# Fitting a minibinder to the aromatic face of a cold-shock domain

A lone tryptophan lies on the strands of our target, a bacterial CSD (cold-shock domain) protein. A tyrosine and two phenylalanines continue the aromatic surface beside it, and charged residues line the rim. A 92-residue minibinder covers this site, mainly with its third and fourth helices.

Target sequence: MEHGTVKWFNAEKGYGFITREDGSDVFVHFSAIQGDGYKTLEEGQSVTFDIEESDRGPQAVNVVKD

Starting binder: SVRRFIEKGREFIRALKVYKETGEGFEKLKSALREAIEALKGVDASFANMLEEKAKDSLALEGNLSDEERRKFIDMMNELKWVFYELIKEAQ

In silico complex, binder last:
């Protein structure tokens, strides 16, 4: 479980990037966003998430808006 | 066209792989990215313009990069790789 800040998110495309505590960025797809609201994120939004590794690299999963 | 965009996006992804594995092809990689963004303008001009702005400083880099410049360049290329991969998936 990690905390981070949304770097950017394009609501039309449904994806973006979260800046991790170590300063690196991780990909986030709208389908990873949990909860009842809209499956979108806003630049600067504080989030909590897990990292899933893949052959393309890491991505954020189980993303919860703080 | 969509076909041309997919073609150029895949060329960019391949060029990035070569650059990361060998340390060679810096200019070829930048050229491939420019062409992929240009091809995207024919598919989604608004999004292409946003990506072009994000890539602007990286594409302006010349010559021997400092370690910090190289790290930032690779970070941006990796971000764009994720984006192009998703765009290609959507287009197919």
């Amino acid at each position: 479980m990690e905390h981070g800040t949304v770097k950017w998110f394009n609501a039309e495309k449904g994806y973006g990037f979260i800046t991790r505590e170590d300063g690196s960025d991780v990909f986030v797809h709208f389908s990873a966003i949990q909860g009842d609201g809209y499956k979108t994120l806003e630049e600067g939004q504080s989030v909590t998430f897990d990292i899933e590794e893949s052959d393309r690299g890491p991505q954020a999963v189980n993303v919860v808006k703080d | 066209s969509v076909r041309r965009f997919i073609e150029k996006g895949r060329e960019f992804i391949r060029a990035l792989k070569v650059y990361k594995e060998t340390g060679e092809g810096f200019e070829k990689l930048k050229s491939a990215l420019r062409e992929a963004i240009e091809a995207l303008k024919g598919v989604d001009a608004s999004f292409a313009n946003m990506l072009e702005e994000k890539a602007k400083d990286s594409l302006a880099l010349e010559g021997n990069l400092s370690d910090e410049e190289r790290r930032k360049f690779i970070d941006m290329m990796n971000e764009l790789k994720w984006v192009f991969y998703e765009l290609i998936k959507e287009a197919q």

All structures and outcomes here are computed rather than measured, with each edit judged by how a model rates the predicted interface. Every trial edits the best design so far and is compared with it.

## Trial 1: V83T

Problem: Threonine has nearly the shape of valine. What does V83T do in the binder's helix 4?

Solution: The design ranks far worse. Valine rests against the target's W8 and Y15, whereas threonine only grazes those rings and F17. Trading a methyl for a hydroxyl probably puts a polar group where the surface favors hydrocarbon.

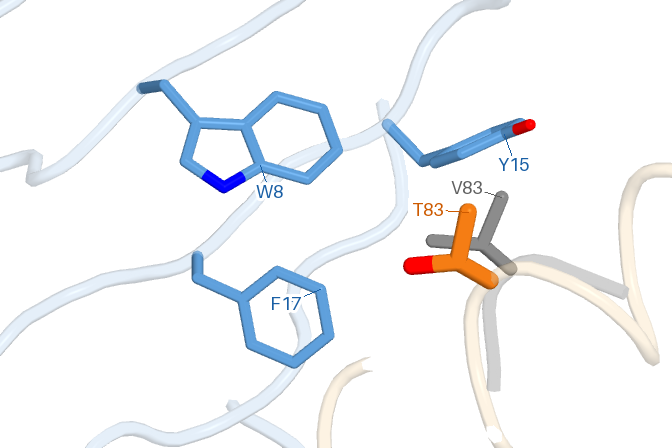
V83T with target W8, Y15 and F17, showing the old side chain in gray, the new one in orange and target residues in blue. Each close-up shows one of several predicted models, with close polar atoms joined by dashes; only those that persist from model to model count as bonds in the text.

## Trial 2: D75N

Problem: D75N turns an acid in helix 4 into an amide of similar size. How does the design respond?

Solution: It ranks better, and D75N is carried forward. The aspartate has no lasting contact with the target. Asparagine lies against target D25 and hydrogen bonds to it, including its backbone, while binder V83 gains contact with target F17. Either the new contacts or the removal of a negative charge near D25 could explain the gain.

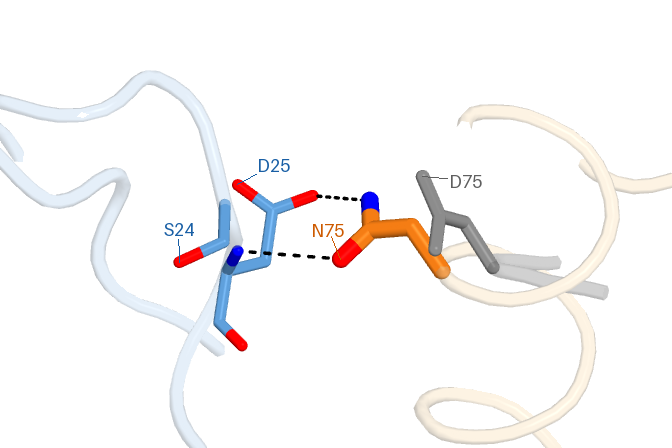
D75N beside target S24 and D25.

## Trial 3: K54I

Problem: What happens when K54I replaces a flexible lysine in helix 3 with a branched hydrocarbon?

Solution: This variant ranks worse. Both side chains lean on target W8, though binder N75 loses its close fit against target D25. Lysine's long chain and positive tip may suit a tryptophan ring better than isoleucine does, but the contacts at this position do not settle the matter.

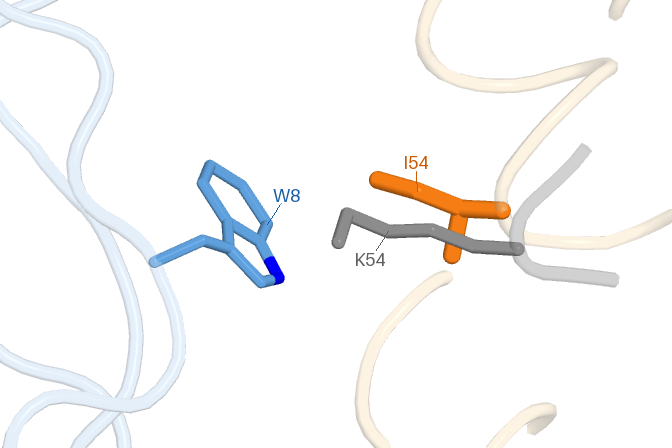
K54I next to target W8.

## Trial 4: K54V

Problem: Valine is a carbon shorter than isoleucine. Where does K54V land?

Solution: It ranks far worse than the best design so far. Lysine's contact with target W8 dwindles to a glancing one, and binder N75 loses its hydrogen bonds and packing with target D25. Taken together, the edits at this position suggest that reach toward W8 matters.

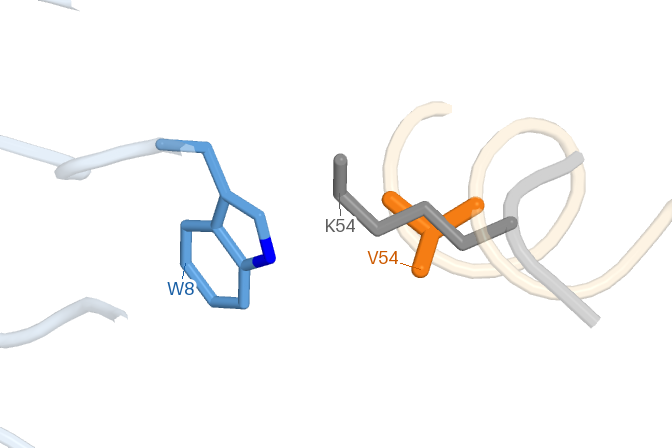
K54V next to target W8.

## Trial 5: F47Y

Problem: F47Y adds a hydroxyl to a ring in helix 3. Does the ranking move?

Solution: Yes, the design ranks worse. Phenylalanine nestles among target N10, K13 and Y15. Tyrosine keeps K13 and Y15 and even hydrogen bonds to Y15, but lets go of N10. Binder M50 also leaves target W8, and binder N75 loosens on target D25. Making room for the hydroxyl may shift the binder at a cost the new bond cannot repay.

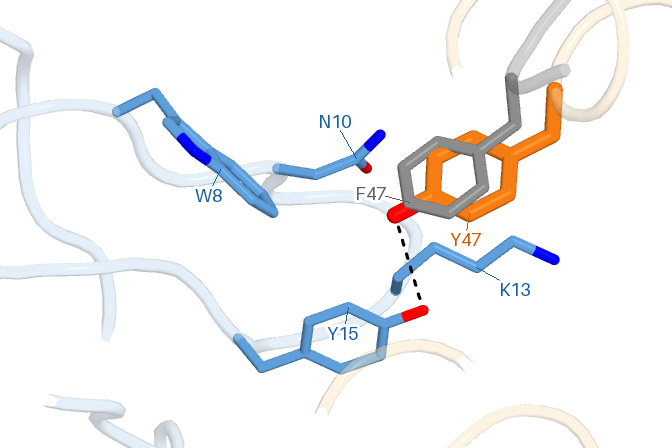
F47Y among target W8, N10, K13 and Y15.

## Trial 6: E86Y

Problem: What should we expect from E86Y, which exchanges an acid in helix 4 for an aromatic ring?

Solution: The result ranks far worse. Glutamate lies against target Y15 and F27, and tyrosine retains both while reaching H29. Elsewhere, binder N75 loses part of its hold on target D25. The ring may be too bulky here, so touching more of the target need not help.

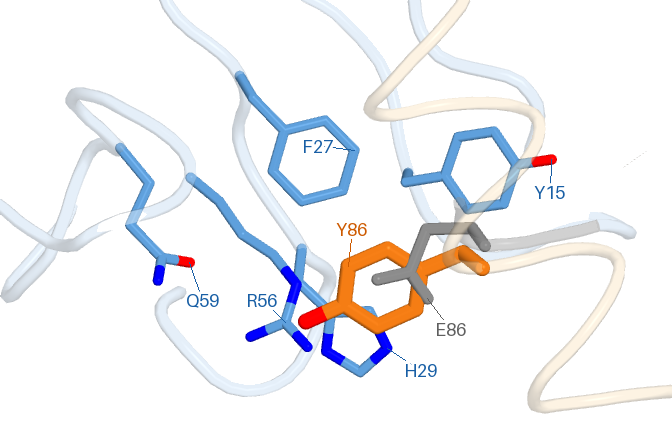
E86Y with target Y15, F27, H29, R56 and Q59.

## Trial 7: V83T

Problem: How does V83T fare now that the binder carries D75N?

Solution: Again it ranks far worse. Valine now fits against target W8, Y15 and F17, and threonine merely brushes them. Binder N75 also sits less closely on target D25. The same result in both backgrounds supports a need for a nonpolar side chain here.

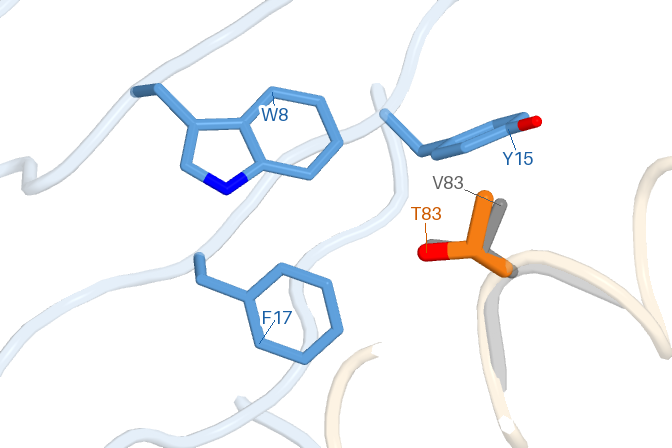
V83T facing target W8, Y15 and F17.

## Trial 8: E86F

Problem: E86F offers a ring without tyrosine's hydroxyl. What follows?

Solution: This design also ranks far worse. Phenylalanine keeps glutamate's contacts with target Y15 and F27 and adds H29, while the salt bridge from binder E90 to target K13 disappears. Since both rings fare badly, their bulk or the loss of the acid is a likelier cause than the hydroxyl.

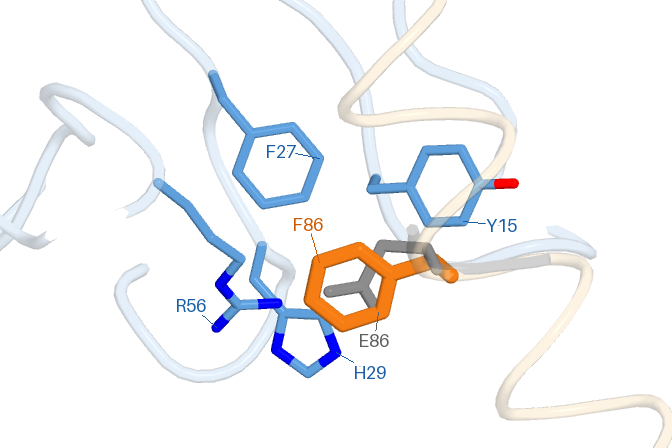
E86F with target Y15, F27, H29 and R56.

## Trial 9: V83Y

Problem: Suppose the small valine of helix 4 becomes a large aromatic residue. How does V83Y rank?

Solution: Far worse. Valine sits among target W8, Y15 and F17, but with tyrosine the model cannot place the binder reliably, so there are no new contacts to interpret. A reasonable inference is that the space is too small for another ring.

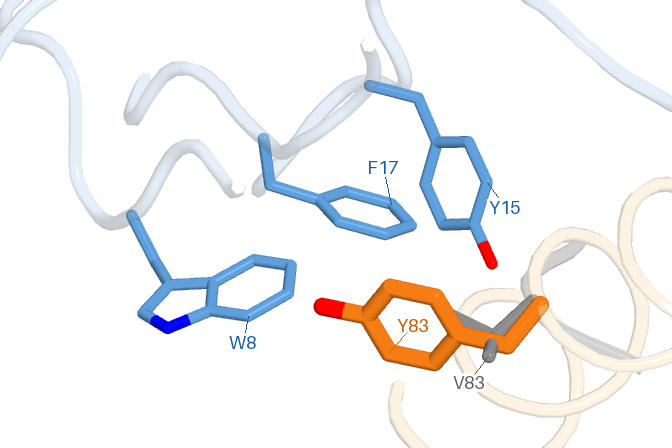
V83Y with target W8, Y15 and F17.

## Trial 10: W82F

Problem: W82F keeps a helix 4 residue aromatic but makes it smaller. What is the effect?

Solution: The smaller ring ranks worse. Tryptophan spans target F17, F27, R56, G57 and Q59, and phenylalanine gives up F17 and Q59. Binder E79 also loses its hydrogen bond to target W8 and comes against target D25. The breadth of the indole appears useful for bridging the target's strands and the adjoining loop.

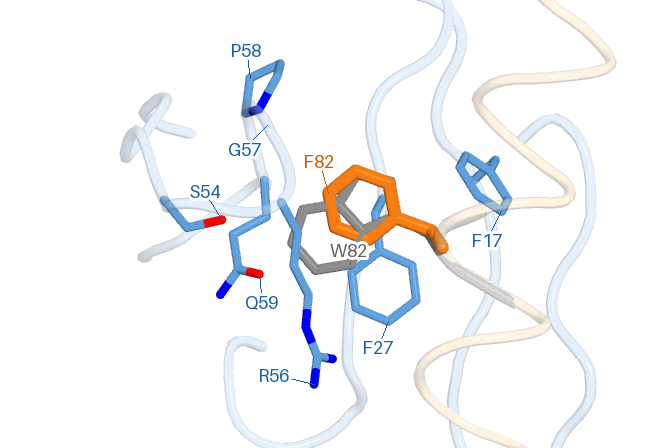
W82F amid target F17, F27, R56, G57 and Q59.

## Trial 11: W82Q

Problem: And what of W82Q, with a flexible polar side chain in the same place?

Solution: It too ranks worse than the best design so far. Of tryptophan's partners, glutamine keeps only target F27, adding a hydrogen bond to the backbone of target P58. Binder N75 comes away from target D25. As with phenylalanine, reduced coverage is the likely cost.

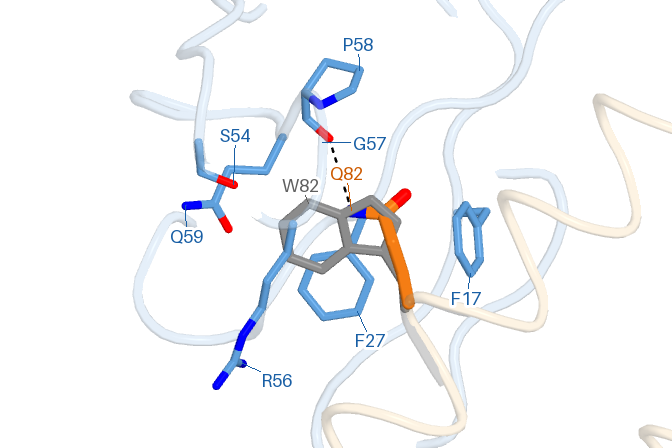
W82Q amid target F17, F27, R56, G57, P58 and Q59.

## Trial 12: K81Y

Problem: One position earlier in helix 4, K81Y swaps a positive charge for a ring. Does it matter?

Solution: The ranking is about the same, and lysine stays. Its hydrogen bond to the backbone of target R56 gives way to tyrosine resting on that residue. Binder N75 loosens on target D25, and binder E90 loses its salt bridge to target K13. These changes may offset one another, or each may count for little.

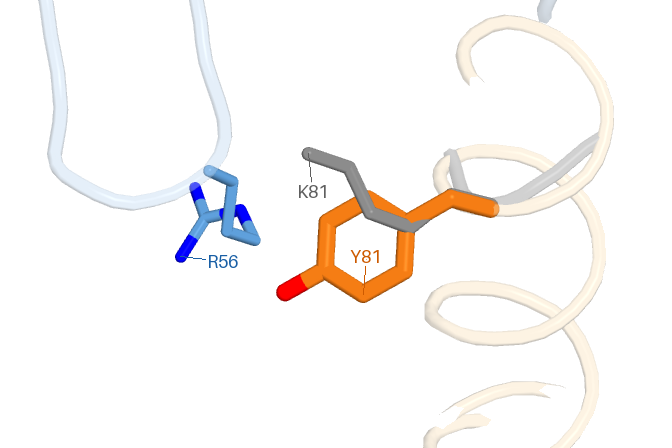
K81Y beside target R56.

## Trial 13: N75A

Problem: N75A trims the binder's new asparagine to a methyl group. What do you predict?

Solution: The design ranks about level, so N75 is retained. Alanine has none of asparagine's hydrogen bonds or packing with target D25, and binder V83 loses contact with target F17. This suggests that D75N helps mainly by removing the acid, since a neutral residue without those bonds does about as well.

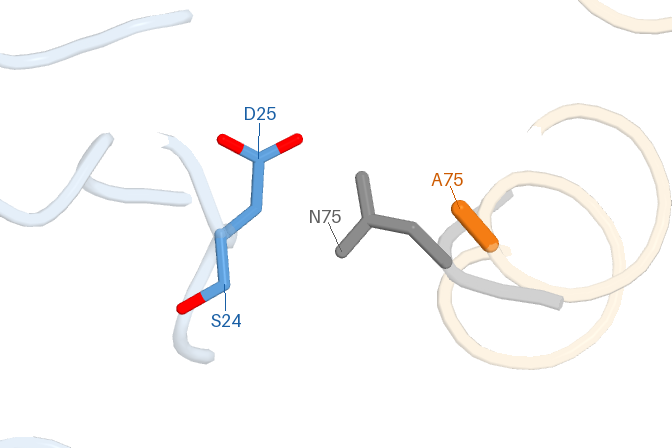
N75A beside target S24 and D25.

## Trial 14: L80M

Problem: L80M exchanges a branched hydrophobic residue in helix 4 for an unbranched one. How does it compare?

Solution: Methionine ranks better, and L80M joins D75N in the best design so far. Neither leucine nor methionine makes a sustained contact with the target, so the contacts do not explain the result. A change in the binder's internal packing is one possibility.

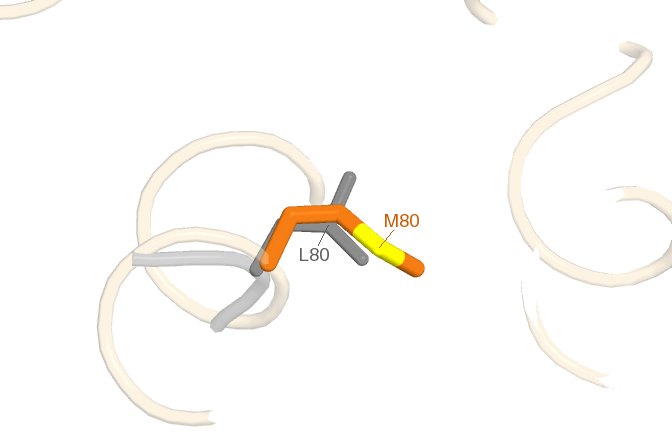
L80M, with no target residue near enough to be drawn.

## Trial 15: E90Y

Problem: Near the end of helix 4, what comes of replacing an acid with tyrosine through E90Y?

Solution: The ranking hardly changes, and the edit is not kept. Glutamate forms a salt bridge with target K13, while tyrosine finds no regular partner on the target. That ion pair apparently contributes little, perhaps because it is exposed to water.

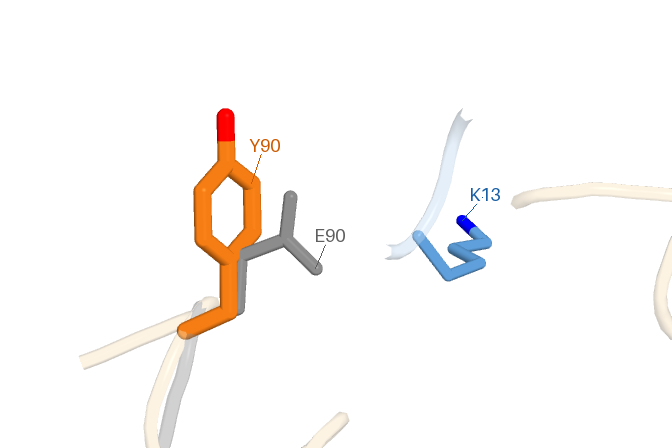
E90Y with target K13.

## Trial 16: E79N

Problem: E79N shortens a helix 4 side chain and removes its charge. What is the outcome?

Solution: The design ranks better, and E79N is carried forward. Glutamate forms a salt bridge with target K7 and touches F17, but it also sits near the negative D25. Asparagine gives up K7, keeps F17, and settles against D25 with a hydrogen bond. Replacing repulsion with a polar partnership seems to outweigh the lost salt bridge.

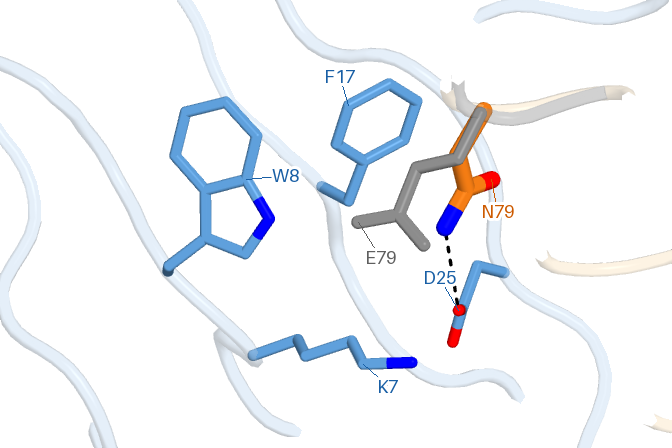
E79N among target K7, W8, F17 and D25.

## Trial 17: L51I

Problem: L51I moves the branch point of a side chain in helix 3. Where does that leave the design?

Solution: It ranks much as before, and leucine remains. Isoleucine makes fuller contact with target W8, which leucine only skims, but binder V83 loses its contact with target Y15. A gain on one ring may be balanced by the loss on another.

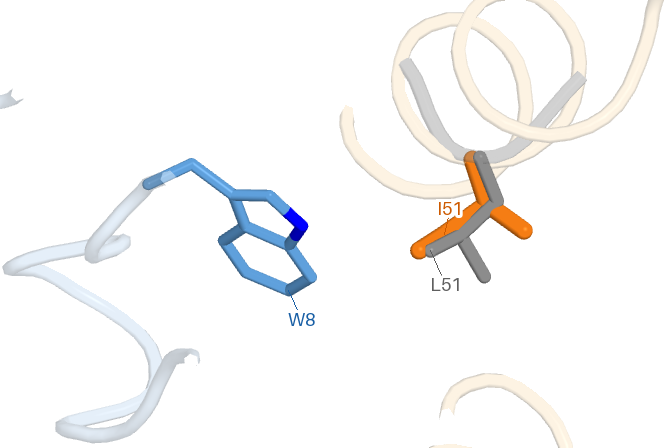
L51I next to target W8.

## Trial 18: K89R

Problem: K89R substitutes one positive residue for another late in helix 4. What results?

Solution: The ranking is essentially unchanged, so lysine is kept. Lysine lies close to the similarly charged target R56, whereas arginine has no persistent target contact. Any repulsion here is probably mild, as long, flexible side chains can turn away from each other.

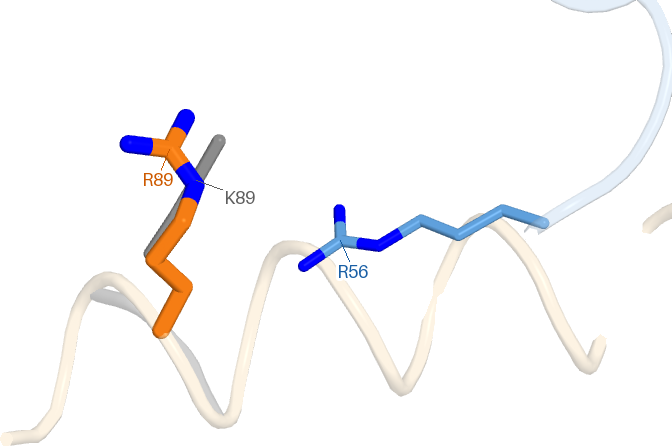
K89R with target R56.

## Trial 19: E86P

Problem: How does the binder take E86P, which puts a compact, cyclic residue in helix 4?

Solution: Proline ranks worse. It keeps glutamate's contact with target Y15 but loses F27, and binder W82 loses target Q59. Binder K89 is no longer close to target R56, which evidently does not compensate. Proline lacks a backbone hydrogen bond donor and may distort the helix, though the missing acid is common to every edit tried here.

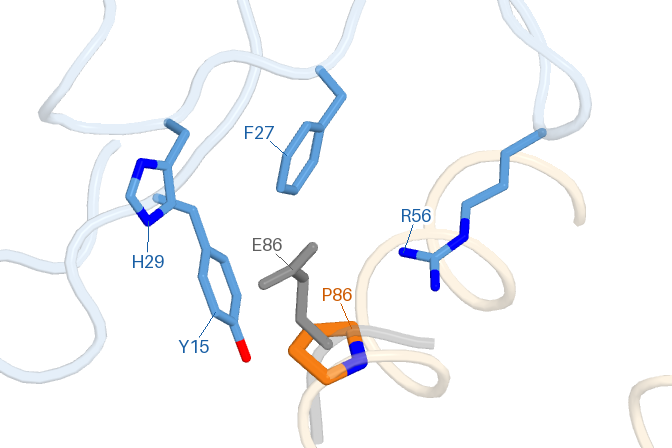
E86P with target Y15, F27, H29 and R56.

## The resulting design

The best design overall is D75N+E79N+L80M, which ranks far better than the start.

Its sequence: SVRRFIEKGREFIRALKVYKETGEGFEKLKSALREAIEALKGVDASFANMLEEKAKDSLALEGNLSDEERRKFINMMNNMKWVFYELIKEAQ

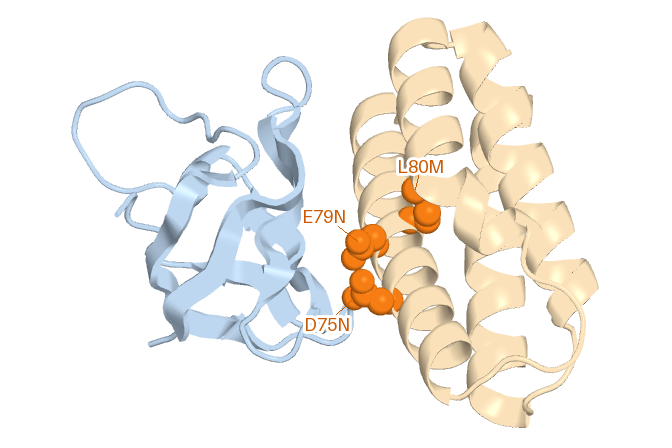
The whole final complex, with the target in pale blue, the binder in pale orange and the side chains of D75N+E79N+L80M as orange spheres.

## What this target wants from a binder

The predictions favor closely fitted side chains over the target's aromatic face. Binder position 83 suits a small nonpolar valine among target W8, Y15 and F17, and position 82 suits a broad tryptophan reaching from target F17 and F27 to the R56 loop. On helix 3, phenylalanine is preferred at 47, and a long lysine at 54 beside target W8. At binder position 86, against target Y15 and F27, glutamate outranks every replacement tried.

Near target D25, the predictions favor neutral binder residues: asparagine at 79, and asparagine or alanine at 75. They also prefer methionine to leucine at binder position 80, for reasons the contacts leave open. Binder positions 51, 81, 89 and 90 each tolerate the edit tried.

For a better predicted interface, avoid acids facing target D25. Within the binder, avoid polar or bulky residues at 83, smaller ones at 82, short branched ones at 54, an added hydroxyl at 47, and aromatic rings or proline at 86.